Our target is ClgR, a transcriptional regulator from Actinomycetes, or possibly one domain of it: MVGDQLRRRRHHRDETLTETAGNAGVSPQYLSEVERGLKEPSSEMIAAIAGALDTSLIELTSAVADELRQTTAAPASAAVSVARGAFALAA

And we start from this 94-residue minibinder: SYLRRRAYYYGERAAGYTLRDLMLASRNGAPPAALLKLVNQLLAGDPDQAPPREVTAYLTRRERRRRRRQRRRQFYYFRRYRYYARLARRAENQ

Predicted structure:
């Protein structure tokens, strides 16, 4: 989920593991493991990787939520539509 | 905008803890429905609630202990986020 979202963003930027990892201050091996879901980075490391990919943790969370809704086939919760307002500022 | 940047700063800190819990539970086999409940809890703005039981069932004893210690810090960041986000909306509407 989160790792796949990070990998997709890296690919959209046409960056190698080495380039993104260098910008984030981690090894390419560590980034690869995070993208494959084999590592659980600290909140600070997640933020560093997201920053290197020019995204935010809030954006990642929203993208993961959207993906999970599609995957679960669960009925949409009325309370979930409020979630856009909790972290999303008017753009 | 100073107020919006402050809100983003604290929101990012709070979201990081939830994203880590998501990654741990997902790695340990938590089903998508349980993971969705966890992220919805953050996005709905209620970090005071304990993680959904469906999620904690997929955390190890060590992971649950770490989560418990970090819950107070996440709550602090989320309160600050709400404070600055509210001020930013008020300033932009006034």
């Amino acid at each position: 989920m989160v790792g796949d979202q990070l990998r997709r963003r890296r690919h959209h930027r046409d960056e190698t593991l080495t380039e993104t990892a260098g910008n984030a201050g981690v090894s390419p091996q560590y980034l690869s493991e995070v993208e494959r879901g084999l590592k659980e980075p600290s909140s600070e490391m997640i933020a560093a990787i997201a920053g290197a990919l020019d995204t935010s943790l809030i954006e990642l969370t929203s993208a993961v939520a959207d993906e999970l809704r599609q995957t679960t086939a669960a009925p949409a919760s009325a309370a979930v539509s409020v979630a856009r307002g909790a972290f999303a500022l008017a753009a | 905008s100073y107020l919006r940047r402050r809100a983003y700063y604290y929101g990012e800190r709070a979201a990081g803890y939830t994203l880590r819990d998501l990654m741990l539970a997902s790695r340990n086999g938590a089903p998508p429905a349980a993971l969705l409940k966890l992220v919805n809890q953050l996005l709905a703005g209620d970090p005071d609630q304990a993680p959904p039981r469906e999620v904690t069932a997929y955390l190890t004893r060590r992971e649950r202990r770490r989560r418990r210690r970090q819950r107070r810090r996440q709550f602090y960041y989320f309160r600050r986020y709400r404070y600055y986000a509210r001020l930013a909306r008020r300033a932009e509407n006034q």

Let's look at the site. The target offers a largely nonpolar helical surface, including Ile46, Leu57, Thr61 and Leu68, beside a loop carrying Glu40, Pro41 and Ser42. From the binder's first helix, Leu19 rests on that surface, Met23 and Arg27 reach the loop, and Glu12 hydrogen-bonds to the backbone of target Leu57 and Ile58. The binder's second helix lies along the target from Thr61 to Thr71.

Every structure and outcome here is a computed prediction, with nothing measured in a lab.

## Y17R and L24E

The predicted consequence of Y17R with L24E: preserved binding. Binder Tyr17 leans on target Ser43, which arginine only grazes. At binder position 24, glutamate keeps leucine's contact with target Glu40, but brings like charges together. You might expect a penalty, yet the pair shows no net cost. We keep the starting design.

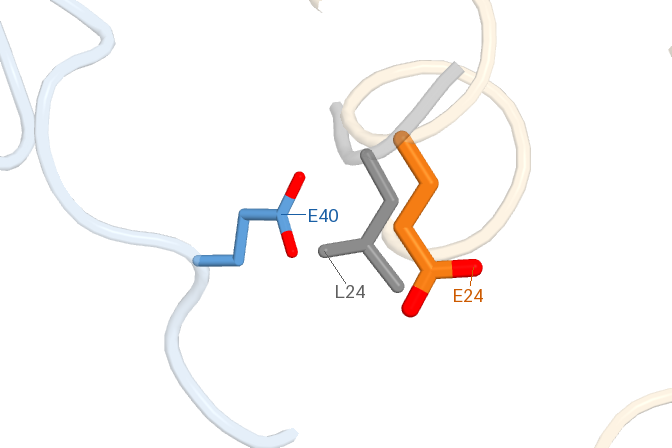
Here is L24E beside target Glu40, with the old side chain in gray, the new one in orange and the target in blue. Here and below, any dashes link polar atoms that lie close in one sampled model; the description keeps to bonds found in a majority of the models.

## E12K and L35M

The short version for E12K with L35M: likely far worse binding. Binder Glu12 had its backbone hydrogen bonds, and Leu35 sat against target Leu68; now the binder cannot be placed reliably. Lysine cannot accept hydrogen bonds as glutamate does, which is a plausible cause, though we can't separate the swaps.

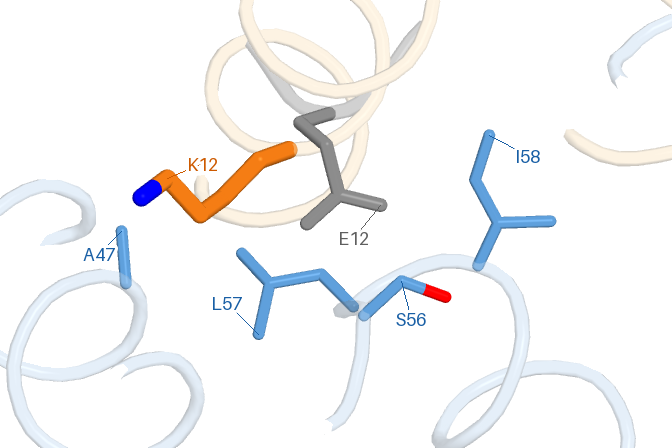
E12K is shown with target Ser56, Leu57 and Ile58.

## E12L, L19H and P32R

Introduced into the best design so far, E12L, L19H and P32R produce a large predicted loss in binding. No dependable complex emerges, so we reason from the old contacts. Leucine cannot make binder Glu12's hydrogen bonds, histidine brings polarity toward target Ile46 and Leu57, and arginine replaces a compact proline against target Thr71. Any of these could contribute.

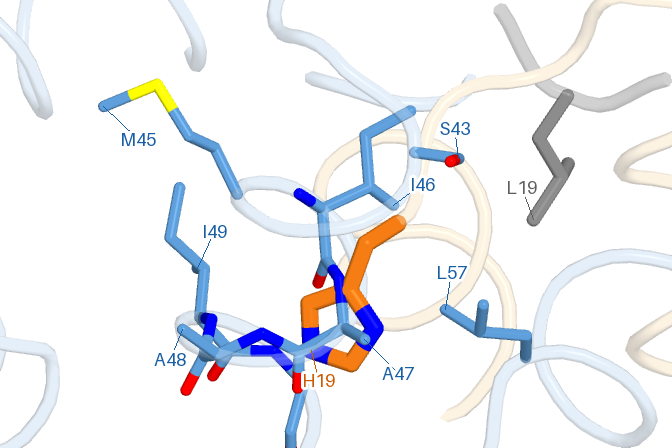
L19H is overlaid on the earlier design's placement, near target Ile46 and Leu57.

## M23L

For variant M23L, predicted affinity falls. Like methionine, leucine touches target Val2 and Pro41, and binder Arg20 even gains a salt bridge to target Glu40. So the contacts don't explain the loss. Perhaps the longer, more flexible methionine fits this spot better than a branched side chain.

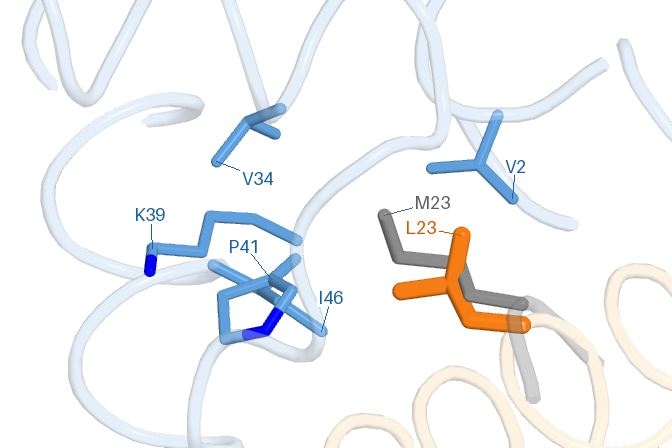
M23L appears with target residues including Val2 and Pro41.

## E12F and M23N

The modelled consequence of E12F with M23N: greatly weakened binding. The binder has no convincing position on the target. Phenylalanine removes the carboxylate that held the target's backbone, while asparagine offers target Val2 and Pro41 a short, polar group. Both look unfavorable, but their shares are unknown.

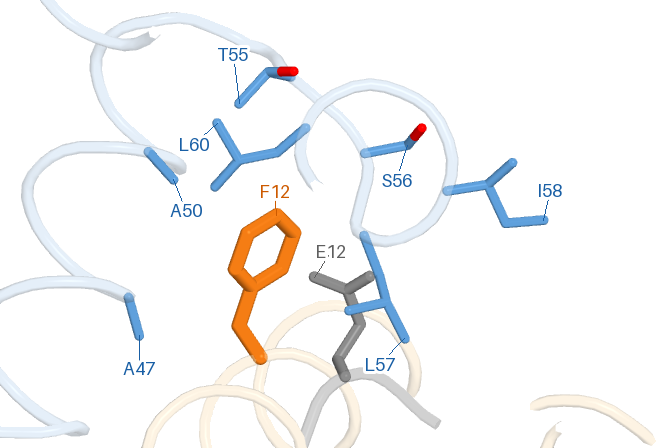
E12F is drawn beside target Ser56, Leu57, Ile58 and Leu60.

## R20P

The short version for R20P: likely no change. Binder Arg20 rests against target Ser42, whereas proline skims the target from Glu40 to Ser43. Binder Tyr81 picks up target Ile58, while contacts from binder Tyr17, Leu22 and Val39 drop away. Proline usually strains a helix, so this tolerance is surprising. We stay with arginine.

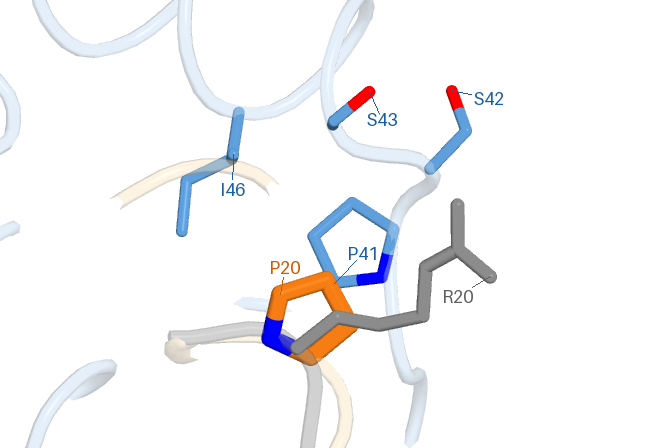
R20P is shown near target Pro41, Ser42 and Ser43.

## R4L, A33Y and Y81M

Put into the best design so far, R4L, A33Y and Y81M reduce predicted binding. The binder's new Leu4 brushes target Leu89 and Ala90, position 33 still only grazes target Thr72, and position 81 has no stable contact before or after. Binder Tyr17 also loses its hold on target Ser43. None of this clearly explains the loss.

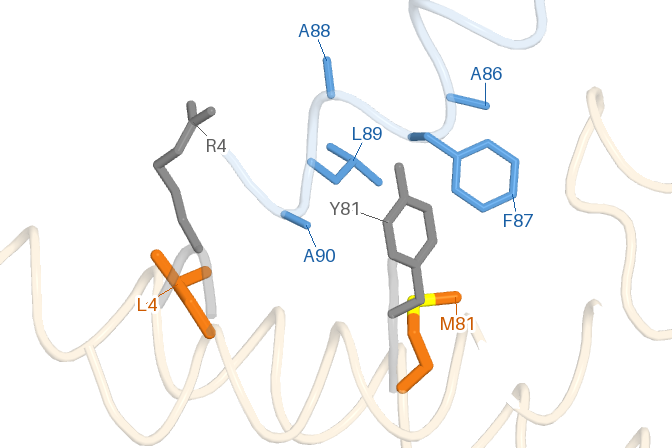
R4L and Y81M appear with the target stretch from Ala86 to Ala90.

## M23W, P32M and L43K

For the variant with M23W, P32M and L43K, predicted affinity drops sharply, and the binder's placement becomes uncertain. Tryptophan may be too bulky beside target Val2 and Pro41, and lysine puts a charge where leucine met target Thr61. Methionine also replaces the proline against target Thr71, so we can't single out a cause.

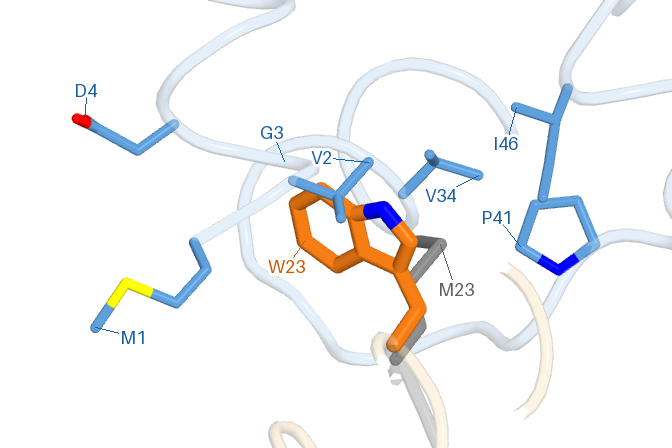
M23W is superimposed on the earlier design's placement, near target Val2 and Pro41.

## R27V

The computed consequence of R27V: weakened binding. Binder Arg27 forms a salt bridge with target Glu40. Valine, short and uncharged, manages only a glancing contact with target Gly37. Leaving that acidic side chain without its partner is the likely cost.

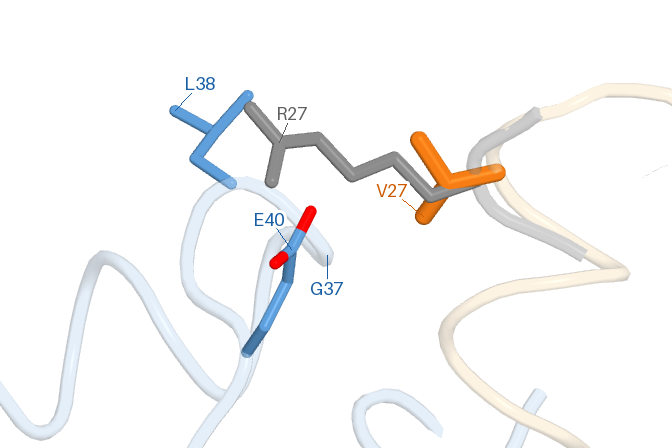
R27V is shown with target Gly37, Leu38 and Glu40.

## Y8F

In short, Y8F likely makes no difference. Binder Tyr8 has no consistent contact here, while phenylalanine, lacking the hydroxyl, settles against target Ser56. A new contact, then, need not improve the prediction. The starting design is still the best design so far.

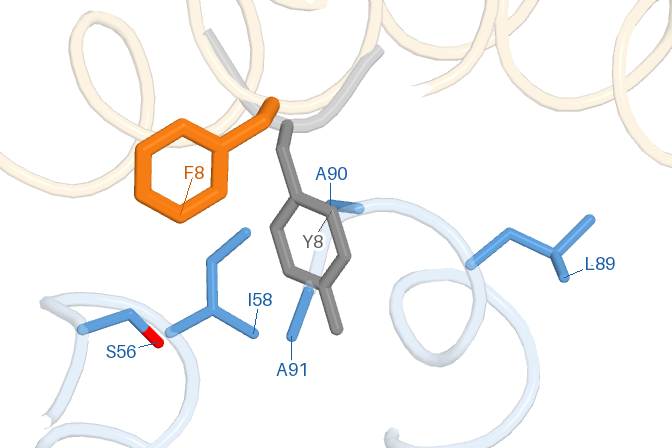
Y8F appears with target residues including Ser56 and Ile58.

## R20K and P47G

Introduced together, R20K and P47G produce no net change in predicted binding. Lysine trades arginine's contact with target Ser42 for packing and hydrogen bonds along the backbone of target Glu40 and Pro41, possibly an even exchange. Binder position 47, in a loop, has no lasting contact either way. Neither swap is kept.

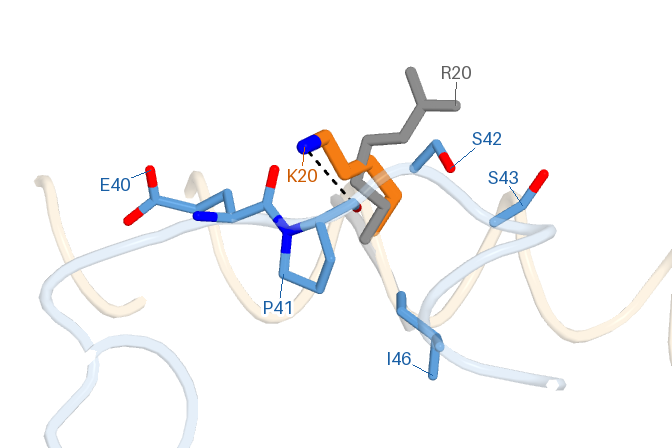
R20K is drawn beside target Glu40, Pro41 and Ser42.

## R13K and R67Q

For the variant with R13K and R67Q, predicted affinity shows a large gain. Yet neither position steadily touches the target, before or after. Elsewhere, binder Glu12 adds contact with target Ile58, and binder Leu19 reaches target Val2 and Leu60. Binder Tyr17 and Leu22 lose contacts, and Arg27's salt bridge disappears, so that bridge is dispensable in this setting.

The interface may be settling more closely around Glu12 and Leu19, but the contacts don't tell us how the swaps cause that. We carry both forward.

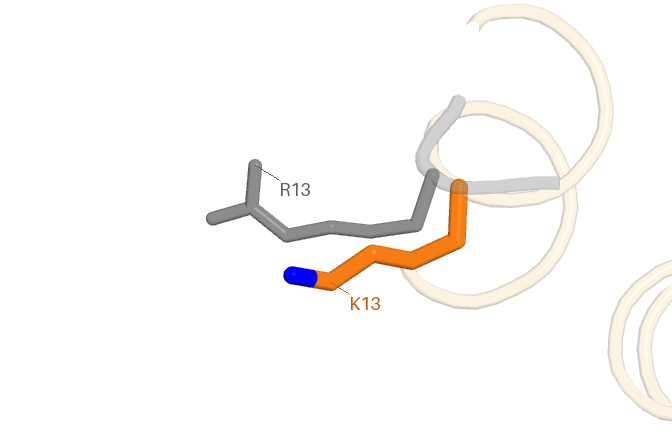
R13K is shown alone, with no target residue close enough to draw.

## Y8G, E12I and L19M

The predicted consequence of Y8G, E12I and L19M: much weaker binding. Glycine loses the contact that binder Tyr8 now makes with target Ser56. Isoleucine touches target Ala47 and Leu57 but cannot make Glu12's hydrogen bonds. Methionine keeps target Ile46 and Thr61 while giving up Val2, Leu57 and Leu60. The binder shifts, and the return of its Arg27 salt bridge evidently doesn't compensate.

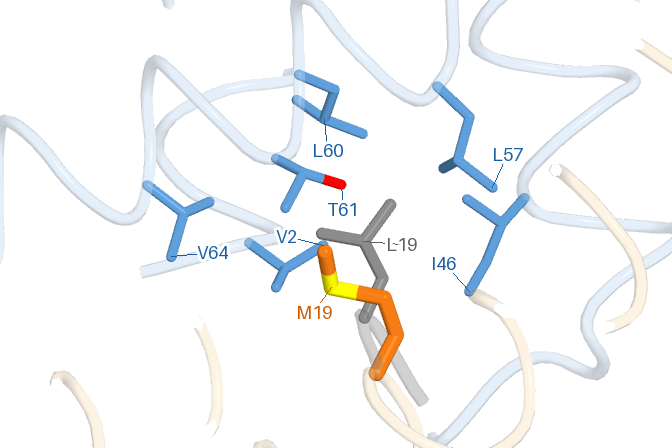
L19M appears among target Val2, Ile46, Leu57, Leu60 and Thr61.

## P32N

The short version for P32N: likely better binding. In the binder's second helix, proline simply rests against target Thr71. Asparagine hydrogen-bonds to that threonine and lies against target Leu68, so a small polar group seems to suit this edge of the site. Binder Ala15 also gains a backbone hydrogen bond to target Thr61, although some contacts with target Ala86 and Phe87 are lost. We keep P32N.

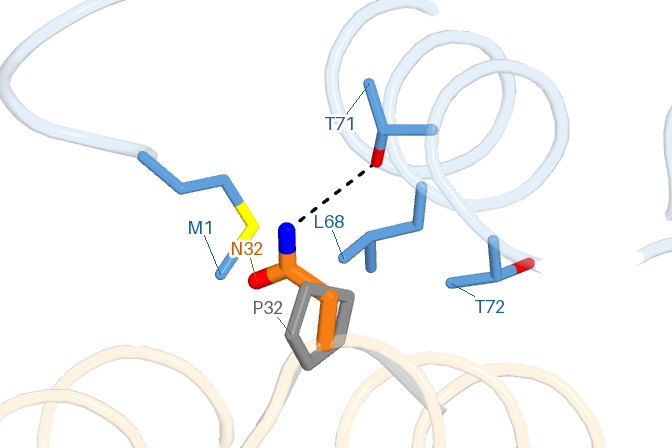
P32N is shown with target Leu68, Thr71 and Thr72.

## G16A, D21G and Q74H

Added to the best design so far, G16A, D21G and Q74H produce a gain in predicted binding. Alanine's methyl group meets target Ser43, which glycine hardly reached, and alanine generally favors a helix. Binder positions 21 and 74 make no stable contact before or after. Meanwhile, binder Arg20 gains a hydrogen bond to target Ser43, and binder Gln70 hydrogen-bonds to target Glu40. It's tempting to credit alanine, but nothing isolates it. All three go forward.

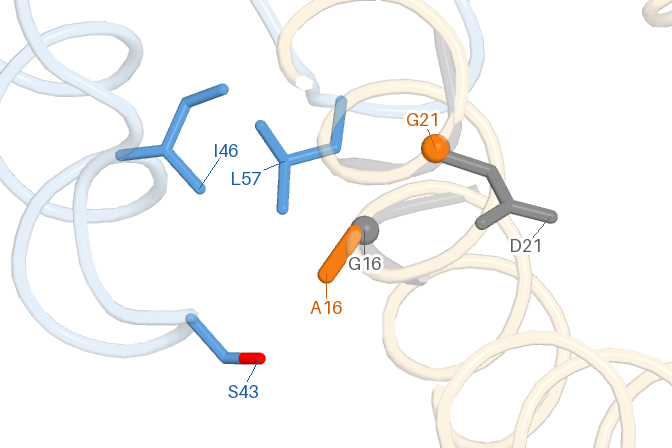
G16A and D21G appear with target Ser43, Ile46 and Leu57.

## Y17Q, L19M and N40T

For the variant with Y17Q, L19M and N40T, predicted affinity declines. Glutamine hydrogen-bonds to target Ser43, which tyrosine only brushed, but binder Arg20 loses its own bond to that serine. Methionine gives up leucine's contacts with target Ile46 and Leu57, and binder position 40 remains without a steady partner. Poorer packing at position 19 is a reasonable suspect, though L19M again comes with other swaps.

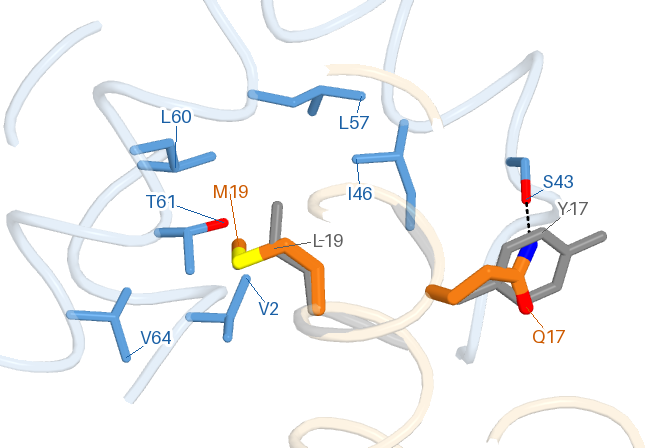
L19M and Y17Q are drawn with target residues including Ser43, Ile46 and Leu57.

## L19A, L22F and L36F

The expected consequence of L19A, L22F and L36F: greatly weakened binding. Alanine scarcely reaches the nonpolar patch that binder Leu19 covered. Binder Phe22 makes fuller contact than leucine did, against target Val2, Val64 and Leu68, while binder Phe36 retains target Leu68 and Arg69. Extra bulk nearby apparently cannot make up for a gap at position 19, although the rings may carry costs of their own.

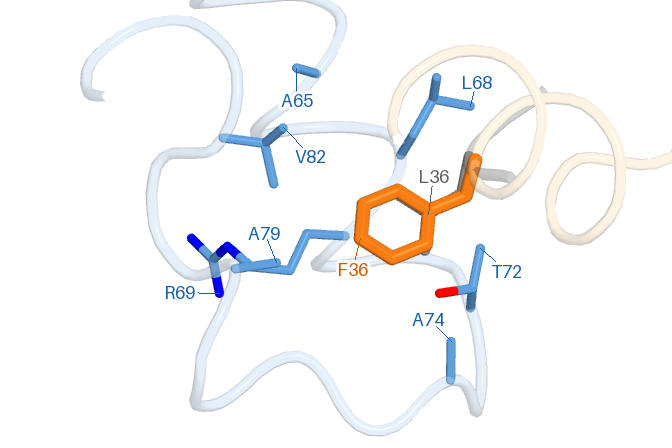
L36F is shown near target Ala65, Leu68 and Arg69.

## What ClgR wants from a binder

The best design overall carries R13K, G16A, D21G, P32N, R67Q and Q74H. It is predicted to bind far better than the start, and its interface is modelled with confidence.

Here is its sequence: SYLRRRAYYYGEKAAAYTLRGLMLASRNGAPNAALLKLVNQLLAGDPDQAPPREVTAYLTRRERRRQRRQRRRHFYYFRRYRYYARLARRAENQ

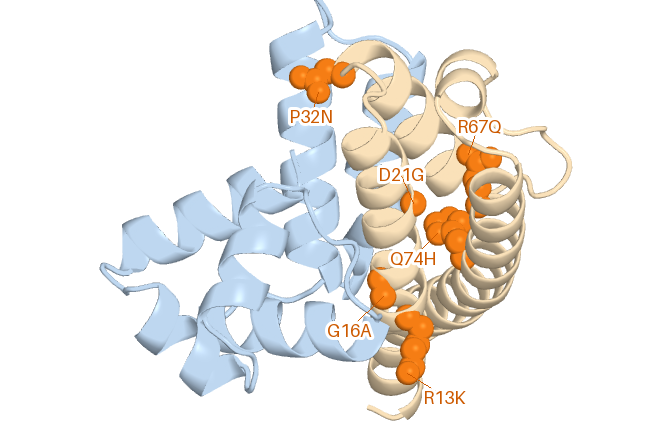
The whole final complex has the target in pale blue and the binder in pale orange, with side chains that differ from the start as orange spheres.

So what do the predictions favor? On the binder's first helix, they favor glutamate at 12, hydrogen-bonded to the backbone of target Leu57 and Ile58, and leucine at 19, nestled among target Val2, Ile46, Leu57, Leu60 and Thr61. Every variant replacing either fares worse, though always with other swaps present. Methionine beats leucine at binder position 23, and a small alanine fits at 16.

Around target Glu40, they favor positive and polar partners, finally supplied by salt bridges from binder Arg20 and Arg66 and a hydrogen bond from Gln70. Position 20 does tolerate swaps in the starting design.

On the binder's second helix, they favor asparagine over proline at 32, where the contact with target Leu68 persists in the final complex, although the bond to target Thr71 is no longer evident. The binder's nonpolar Leu35, Leu36 and Val39 follow the same target helix, while its Leu43, Phe78 and Tyr81 gather around target Phe87.

Finally, the predictions argue against positive or nonpolar side chains at binder position 12, against shrinking or reshaping Leu19 and Met23, and against assuming that an added contact makes a better design.